The target is a protein adenylyltransferase.

Target sequence: MKKTVPNSLTKRSLEEMKALLRQRLPELRQMYGITSLEIFGSWVRGEQTKRSDLDILVEFDPARKISLFDLVSLEQDLSSYLAIPIDLVEKSAVKPALRNRIISEAVSL

Starting nanobody, numbered sequentially rather than by an antibody scheme: QVQLQESGGGLVQPGGSLRLSCAASGFTIDNSHVSWVRQAPGEGREWVSRIGKYGRGEYYADSVKGRFTIARDNVKNTLYLLMDSLKSDDTAVYYCARHVFSGLLDDESIYWGQGTQVTVSS

This is the structural model for those sequences.
Amino acid sequence: MKKTVPNSLTKRSLEEMKALLRQRLPELRQMYGITSLEIFGSWVRGEQTKRSDLDILVEFDPARKISLFDLVSLEQDLSSYLAIPIDLVEKSAVKPALRNRIISEAVSL
Amino acid sequence: QVQLQESGGGLVQPGGSLRLSCAASGFTIDNSHVSWVRQAPGEGREWVSRIGKYGRGEYYADSVKGRFTIARDNVKNTLYLLMDSLKSDDTAVYYCARHVFSGLLDDESIYWGQGTQVTVSS
Repeated sequence: MKKTVPNSLTKRSLEEMKALLRQRLPELRQMYGITSLEIFGSWVRGEQTKRSDLDILVEFDPARKISLFDLVSLEQDLSSYLAIPIDLVEKSAVKPALRNRIISEAVSL
Repeated sequence: QVQLQESGGGLVQPGGSLRLSCAASGFTIDNSHVSWVRQAPGEGREWVSRIGKYGRGEYYADSVKGRFTIARDNVKNTLYLLMDSLKSDDTAVYYCARHVFSGLLDDESIYWGQGTQVTVSS
């Protein structure tokens, strides 16, 4: 018998989240043109609570014209896949005042 | 109870400006993904603009970039859409939408307001 608890009831580690994202990354690159996917925010700082979003910093292939609908769809897909709220932030859209903080703490998968 | 109430729509001439408001209750706008979505007569919904949590980013559809500005007032817990250089193609019902990401994704994961009509006509 597998000794796992349903994902919605289990507190995952940052490394487990990274592994799940790595597993799906090839499909995401194909579907959305993702060139980079990183984690930032409270999960990286070890300050996450049970209600914390997983904050994800994403980049897209400039040749792909990603719509706002695609961005929302990607966020919903990831939230469903990880069973956790996702805050998806496009790197090029980060406001200048916040850019250095977000980029400097972001960690790759 | 989560509620979103849009206002500020109306009739305006091409080249004109409008400011839409979305008063939110039951949640804090600053800690939420909130969007403007529009639906023209006989068409599907189009995502117009989105503001990220804590002011992290502002996103616009290509059709409105440079003309529309999304903003929020955290004291009034209100989202705005400032629309300049309006065109007839901007005629639509404009909705405010709040995204809820709880690990369950269905039609109930988005809260919608009632909509406000914007008509751009000479």

All structures and effects on binding described here are computed predictions, not laboratory measurements.

## Trial 1: Glu108Asp

Problem: Binder Glu108, in CDR3, has no lasting contact with the target. Would Glu108Asp strengthen predicted binding?

Solution: No, it would stay about the same. The shorter Asp108 only grazes target Ser80, so probably little is gained or lost. The starting design remains the running best.

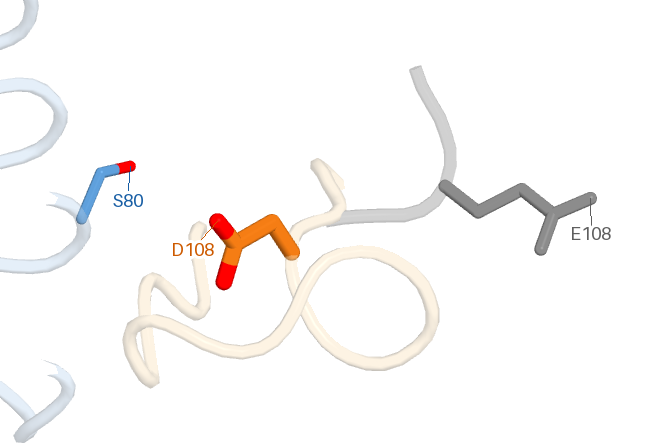
Glu108Asp near target Ser80, with the old binder overlaid on the new pose (old side chain gray, new orange, target blue). Only one of the repeated predictions is pictured each time, with dashes for its possible hydrogen bonds; the text goes by what most predictions agree on, which may be fewer bonds.

## Trial 2: His99Glu

Problem: Binder His99, in CDR3, rests against target Val72. Does His99Glu do anything to modelled binding at all?

Solution: Not really; the prediction is neutral, and His99 stays. Glu99 still meets Val72, and its negative charge close to target Glu75 apparently costs little.

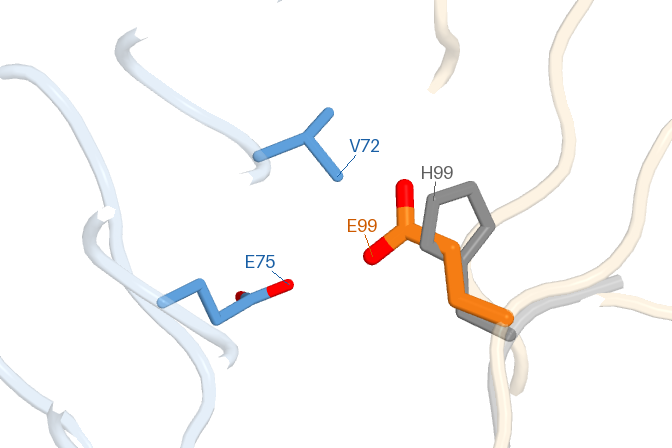
His99Glu beside target Val72 and Glu75.

## Trial 3: Lys53Asp

Problem: Binder Lys53, in CDR2, forms a salt bridge with target Asp53 and touches target Asp87. Can I order Lys53Asp without worrying about a predicted loss of binding?

Solution: No, predicted binding drops sharply. No reliable pose emerges, so the new contacts are unknown, but an acid facing two target acids would plausibly be repelled.

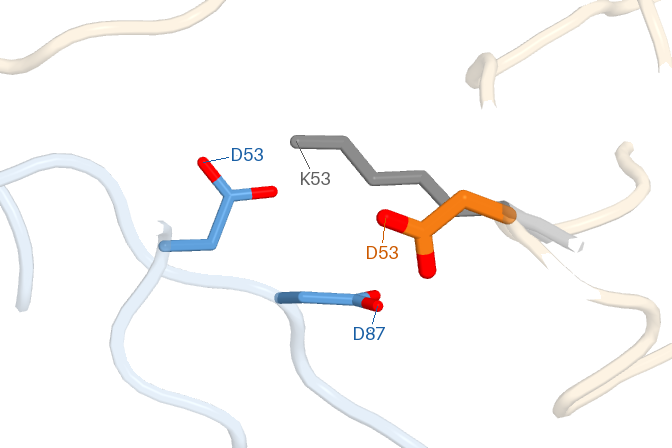
Lys53Asp beside target Asp53 and Asp87.

## Trial 4: Lys53Phe

Problem: Lys53Phe puts an aromatic ring in place of the same binder lysine, the partner of target Asp53. Would this variant be expected to bind less well than the running best?

Solution: Yes, weaker binding is predicted, again with an uncertain pose. Since even an uncharged replacement hurts, the positive charge itself probably matters.

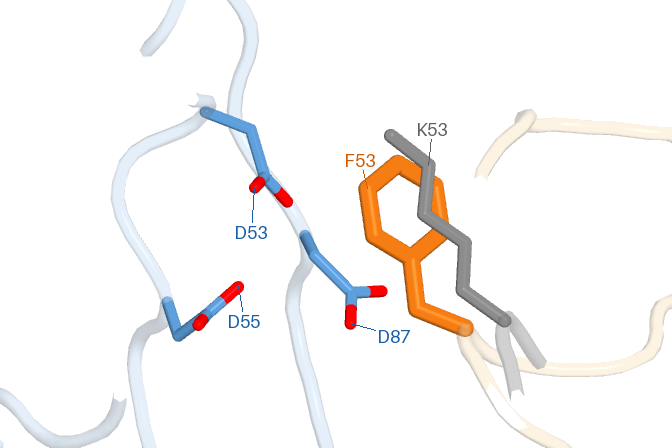
Lys53Phe with target Asp53, Asp55 and Asp87.

## Trial 5: Glu58Ile

Problem: Binder Glu58, in CDR2, lies against target Lys95 and pairs with its charge. If the binder carried Glu58Ile, would computed binding get stronger?

Solution: No, it is predicted to weaken instead. The pose is too uncertain to read, but isoleucine cannot form a salt bridge, which may explain the loss.

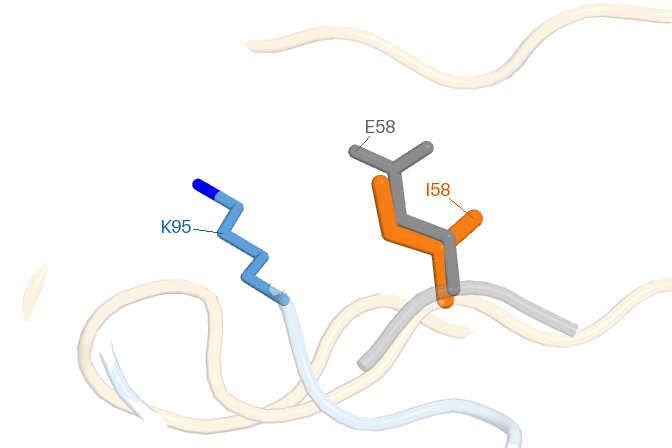
Glu58Ile beside target Lys95.

## Trial 6: His33Lys

Problem: Binder His33, in CDR1, hydrogen-bonds to target Glu75 and Asp87 and leans on the latter. Does His33Lys affect modelled binding at all?

Solution: Yes, it strengthens predicted binding and joins the running best. Lys33 lies along target Glu75, forms a salt bridge with it, and hydrogen-bonds to the backbone of target Ile86. A full positive charge likely suits this acidic patch better than a mostly neutral histidine, even though binder Arg56 loses its backbone hydrogen bond to target Lys95.

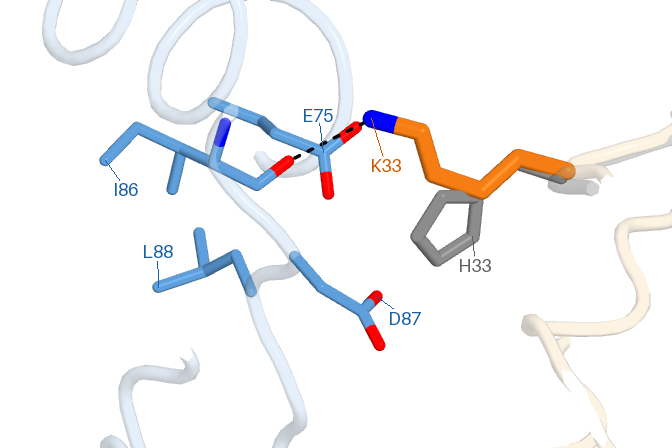
His33Lys among target Glu75, Ile86, Asp87 and Leu88.

## Trial 7: Arg56Leu

Problem: Binder Arg56, in CDR2, forms salt bridges with target Asp55 and Asp87 and presses on target Phe40 and Val89. Can I order Arg56Leu without risking predicted binding?

Solution: No, binding is expected to drop. Leu56 meets target Phe40 and Ile102, and binder Lys53 gains a bridge to target Asp55, but these apparently cannot replace the arginine's charge pairs.

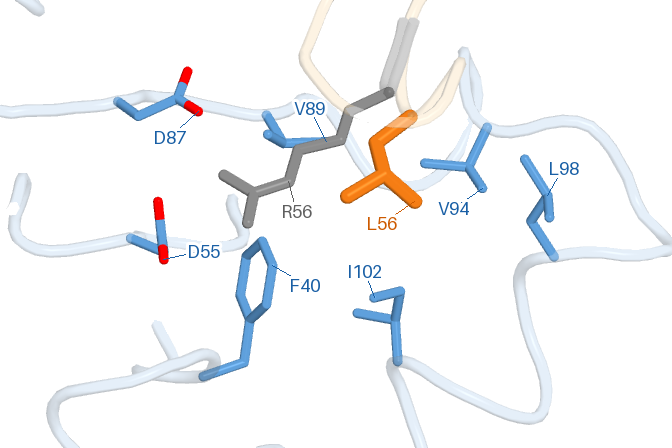
Arg56Leu with target Phe40, Asp55, Asp87 and Ile102.

## Trial 8: Arg56Thr

Problem: Arg56Thr puts a small polar residue where the binder reaches target Asp55 and Asp87. Would it be predicted to bind less well than the running best?

Solution: Yes, weaker binding is expected. Thr56 only brushes target Val89, Ala93, Val94, Lys95 and Leu98. Polarity without reach or charge seems insufficient.

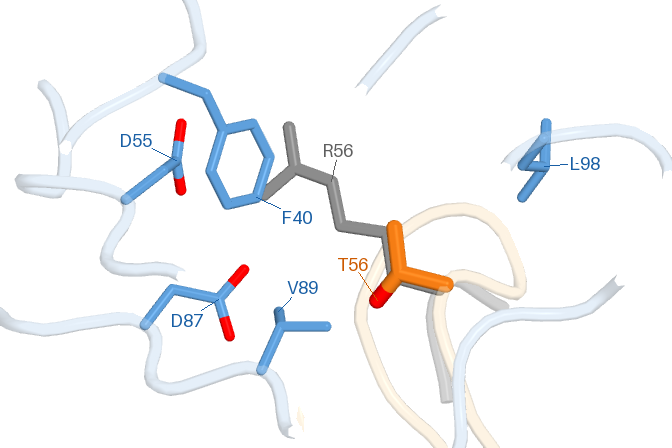
Arg56Thr with target Phe40, Asp55, Asp87, Val89 and Leu98.

## Trial 9: Gly57Ala

Problem: Binder Gly57, in CDR2, scarcely reaches target Ala93. If the binder carried Gly57Ala, would modelled binding get stronger?

Solution: Yes, predicted binding gets much stronger, and the edit joins His33Lys in the running best. Ala57 settles against target Ala93, while the backbones of binder Gly55 and Arg56 gain hydrogen bonds to target Lys95. Binder Arg50 loses one to the backbone of target Leu88. The added methyl may both fill a small gap and steady the loop.

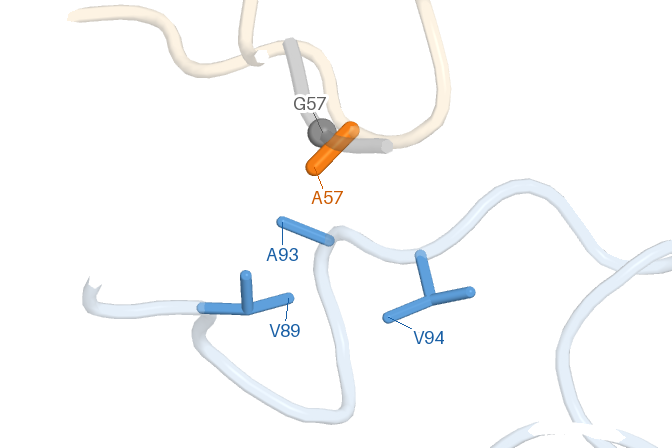
Gly57Ala beside target Val89, Ala93 and Val94.

## Trial 10: Arg56Gly

Problem: Binder Arg56 now contacts target Phe40, Asp55 and Asp87, and bonds backbone to backbone with target Lys95. Does Arg56Gly do anything to predicted binding?

Solution: Yes, it greatly weakens modelled binding. Only the backbone bond survives. Taken with leucine and threonine, this suggests that the salt bridges matter, and glycine may also loosen the loop.

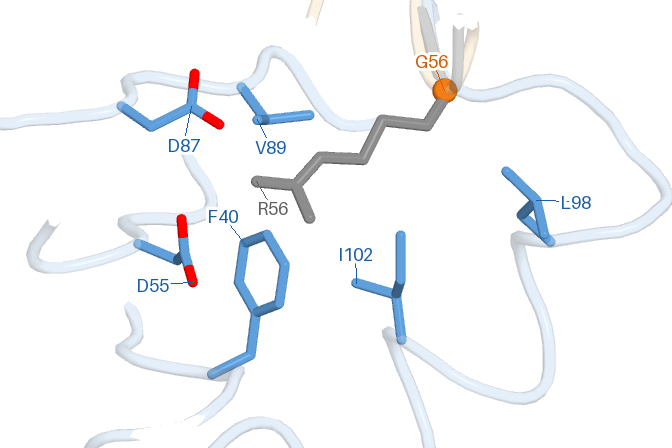
Arg56Gly with target Phe40, Asp55 and Asp87.

## Trial 11: Tyr59Arg

Problem: Binder Tyr59, in CDR2, nestles against target Leu68, Leu71 and Ala93 and hydrogen-bonds to the backbone of target Glu90. Can I order Tyr59Arg with no expected loss of binding?

Solution: No, predicted binding falls steeply. On the target, Arg59 keeps Leu68, forms a salt bridge with Glu90 and bonds to the Ile66 backbone, but gives up Leu71 and Ala93. Binder Arg50 also leaves target Leu68. New polar contacts seem a poor trade for the ring's hydrophobic fit.

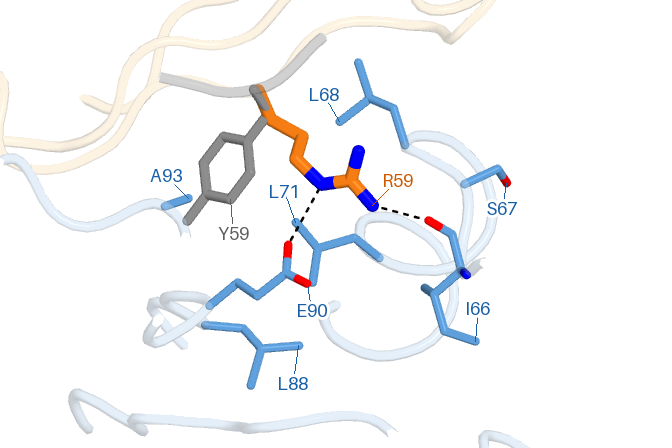
Tyr59Arg among target Ile66, Leu68, Leu71, Glu90 and Ala93.

## Trial 12: Phe101Trp

Problem: Binder Phe101, in CDR3, lies on target Ala83, Ile84 and Pro85. Would the Phe101Trp variant be expected to bind less well than the running best?

Solution: No, comparable binding is predicted, and Phe101 stays. Trp101 keeps those contacts and adds target Ser79, suggesting room for a larger ring but little reward.

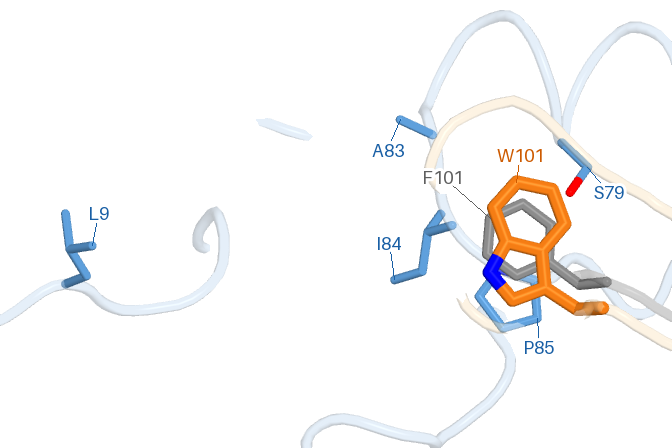
Phe101Trp with target Ser79, Ala83, Ile84 and Pro85.

## Trial 13: Tyr59Val

Problem: Binder Tyr59 spans target Leu68, Leu71, Ala93 and the Glu90 backbone. Would the compact, hydrophobic side chain of Tyr59Val strengthen computed binding?

Solution: No, it is predicted to weaken greatly. Val59 holds both leucines but loses Ala93 and the hydrogen bond, so hydrophobic character alone appears insufficient.

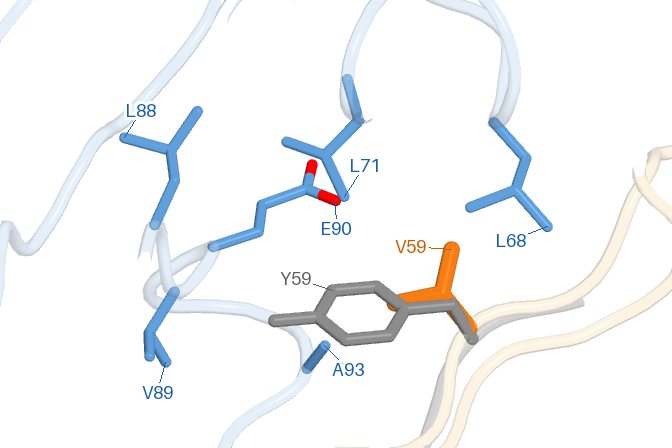
Tyr59Val with target Leu68, Leu71, Glu90 and Ala93.

## Trial 14: Glu108Asp

Problem: In the running best, binder Glu108 now touches target Gln76 and sits near the like charge of target Glu75. Does Glu108Asp do anything to modelled binding here?

Solution: Yes, it strengthens predicted binding and is carried forward. Asp108 only skims target Gln76 and Ser80, so shortening probably eases repulsion from Glu75. That close approach arrives with Gly57Ala, which could explain why the same edit is neutral in Trial 1.

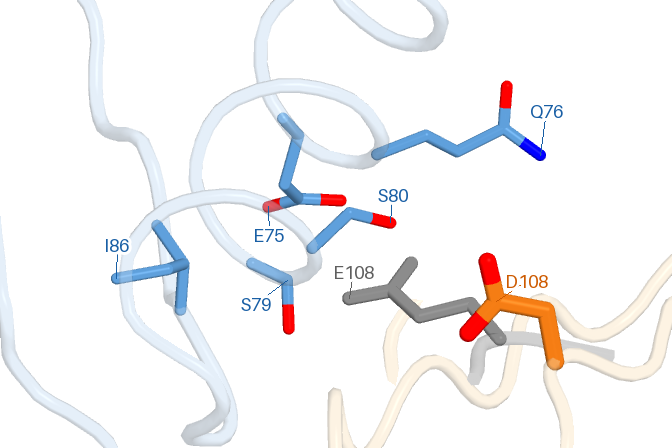
Glu108Asp near target Glu75, Gln76 and Ser80.

## Trial 15: Tyr59Met

Problem: Binder Tyr59 still contacts target Leu68, Leu71, Ala93 and Glu90. Can I order Tyr59Met, with its long, flexible side chain, without sacrificing predicted binding?

Solution: No, computed binding drops. Like valine, Met59 retains only the leucines. The ring's shape and its hydroxyl may both contribute, though these variants do not separate them.

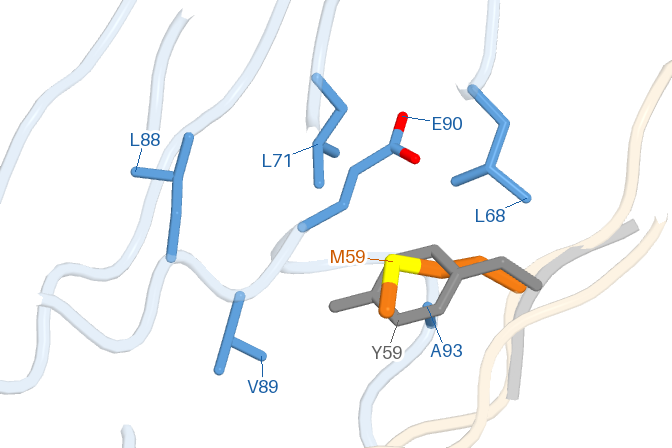
Tyr59Met with target Leu68, Leu71, Glu90 and Ala93.

## Trial 16: Lys33His

Problem: Binder Lys33 engages target Glu75 and the Ile86 backbone. Would the Lys33His variant be expected to bind less well than the running best?

Solution: Yes, weaker binding is predicted. His33 instead touches and hydrogen-bonds to target Asp87. This agrees with Trial 6 and again points to lysine's charge and reach.

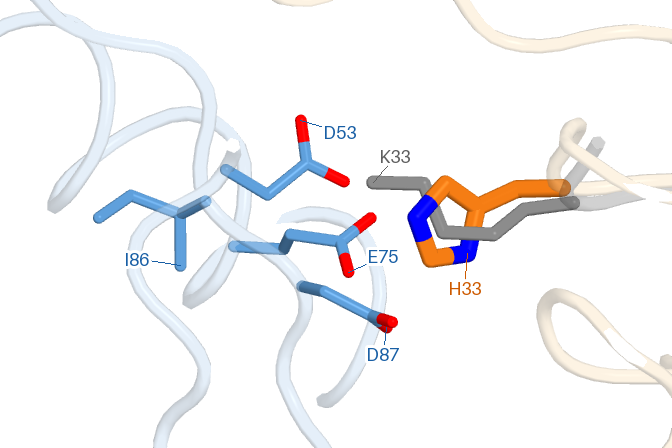
Lys33His among target Asp53, Glu75, Ile86 and Asp87.

## Trial 17: Ala57Phe

Problem: Binder Ala57 sits against target Ala93. If the binder carried Ala57Phe, would modelled binding get stronger?

Solution: No, predicted binding becomes far weaker. Phe57 lies on target Val89 instead. Binder Arg56 gains contact with target Leu98, but binder Glu58 loses its backbone hydrogen bond to target Ala93. The ring is probably too bulky for a space that suits a methyl.

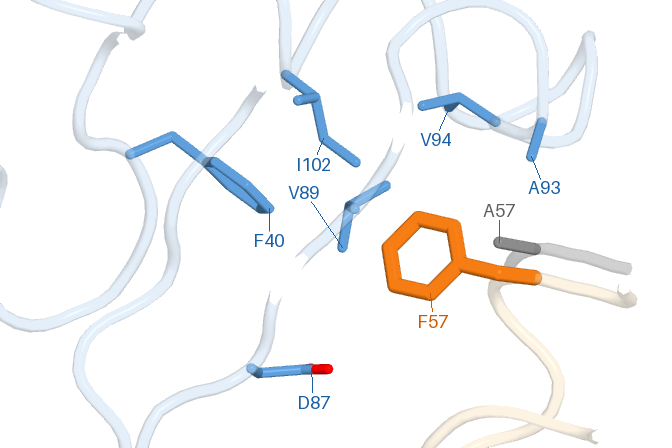
Ala57Phe with target Val89, Ala93 and Val94.

## Trial 18: Leu104Glu

Problem: Binder Leu104, in CDR3, makes only glancing contact with target Ala83. Does Leu104Glu affect computed binding at all?

Solution: Yes, it weakens predicted binding. Glu104 finds no steady partner on the target, and the contacts do not explain the loss.

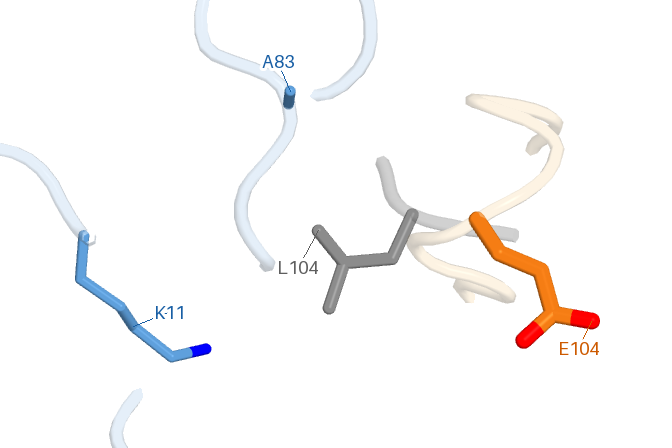
Leu104Glu with target Lys11 and Ala83.

## What this target wants

The best design overall carries His33Lys/Gly57Ala/Glu108Asp and is predicted to bind far better than the start.

Final sequence: QVQLQESGGGLVQPGGSLRLSCAASGFTIDNSKVSWVRQAPGEGREWVSRIGKYGRAEYYADSVKGRFTIARDNVKNTLYLLMDSLKSDDTAVYYCARHVFSGLLDDDSIYWGQGTQVTVSS

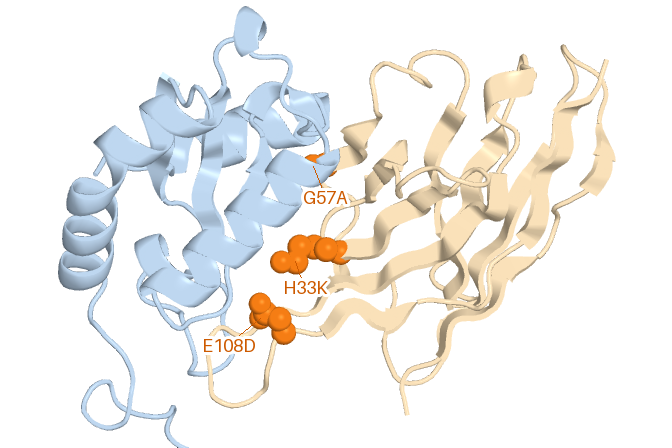
The final complex, with the target pale blue, the binder pale orange and side chains that differ from the start as orange spheres.

The predictions favor long, positive binder side chains facing the target's acids: Lys33 and Arg50 at Glu75, Lys53 at Asp53, and Arg56 at Asp55 and Asp87. Binder Glu58 supplies the opposite pairing with target Lys95.

They also favor a close hydrophobic fit. Binder position 57 does best with alanine against target Ala93, and position 59 with tyrosine, which covers target Leu68 and Leu71 while bonding to the Glu90 backbone. The binder's framework Trp47, never varied, covers target Leu68, Phe69 and Val72. Binder position 101 accepts either ring tried, and 99 tolerates glutamate.

On the binder, the predictions argue against removing the charges at 33, 53, 56 or 58, replacing Tyr59, putting glycine or a bulky ring at 57, or placing glutamate at 104. Where position 108 approaches target Glu75, they prefer the shorter aspartate.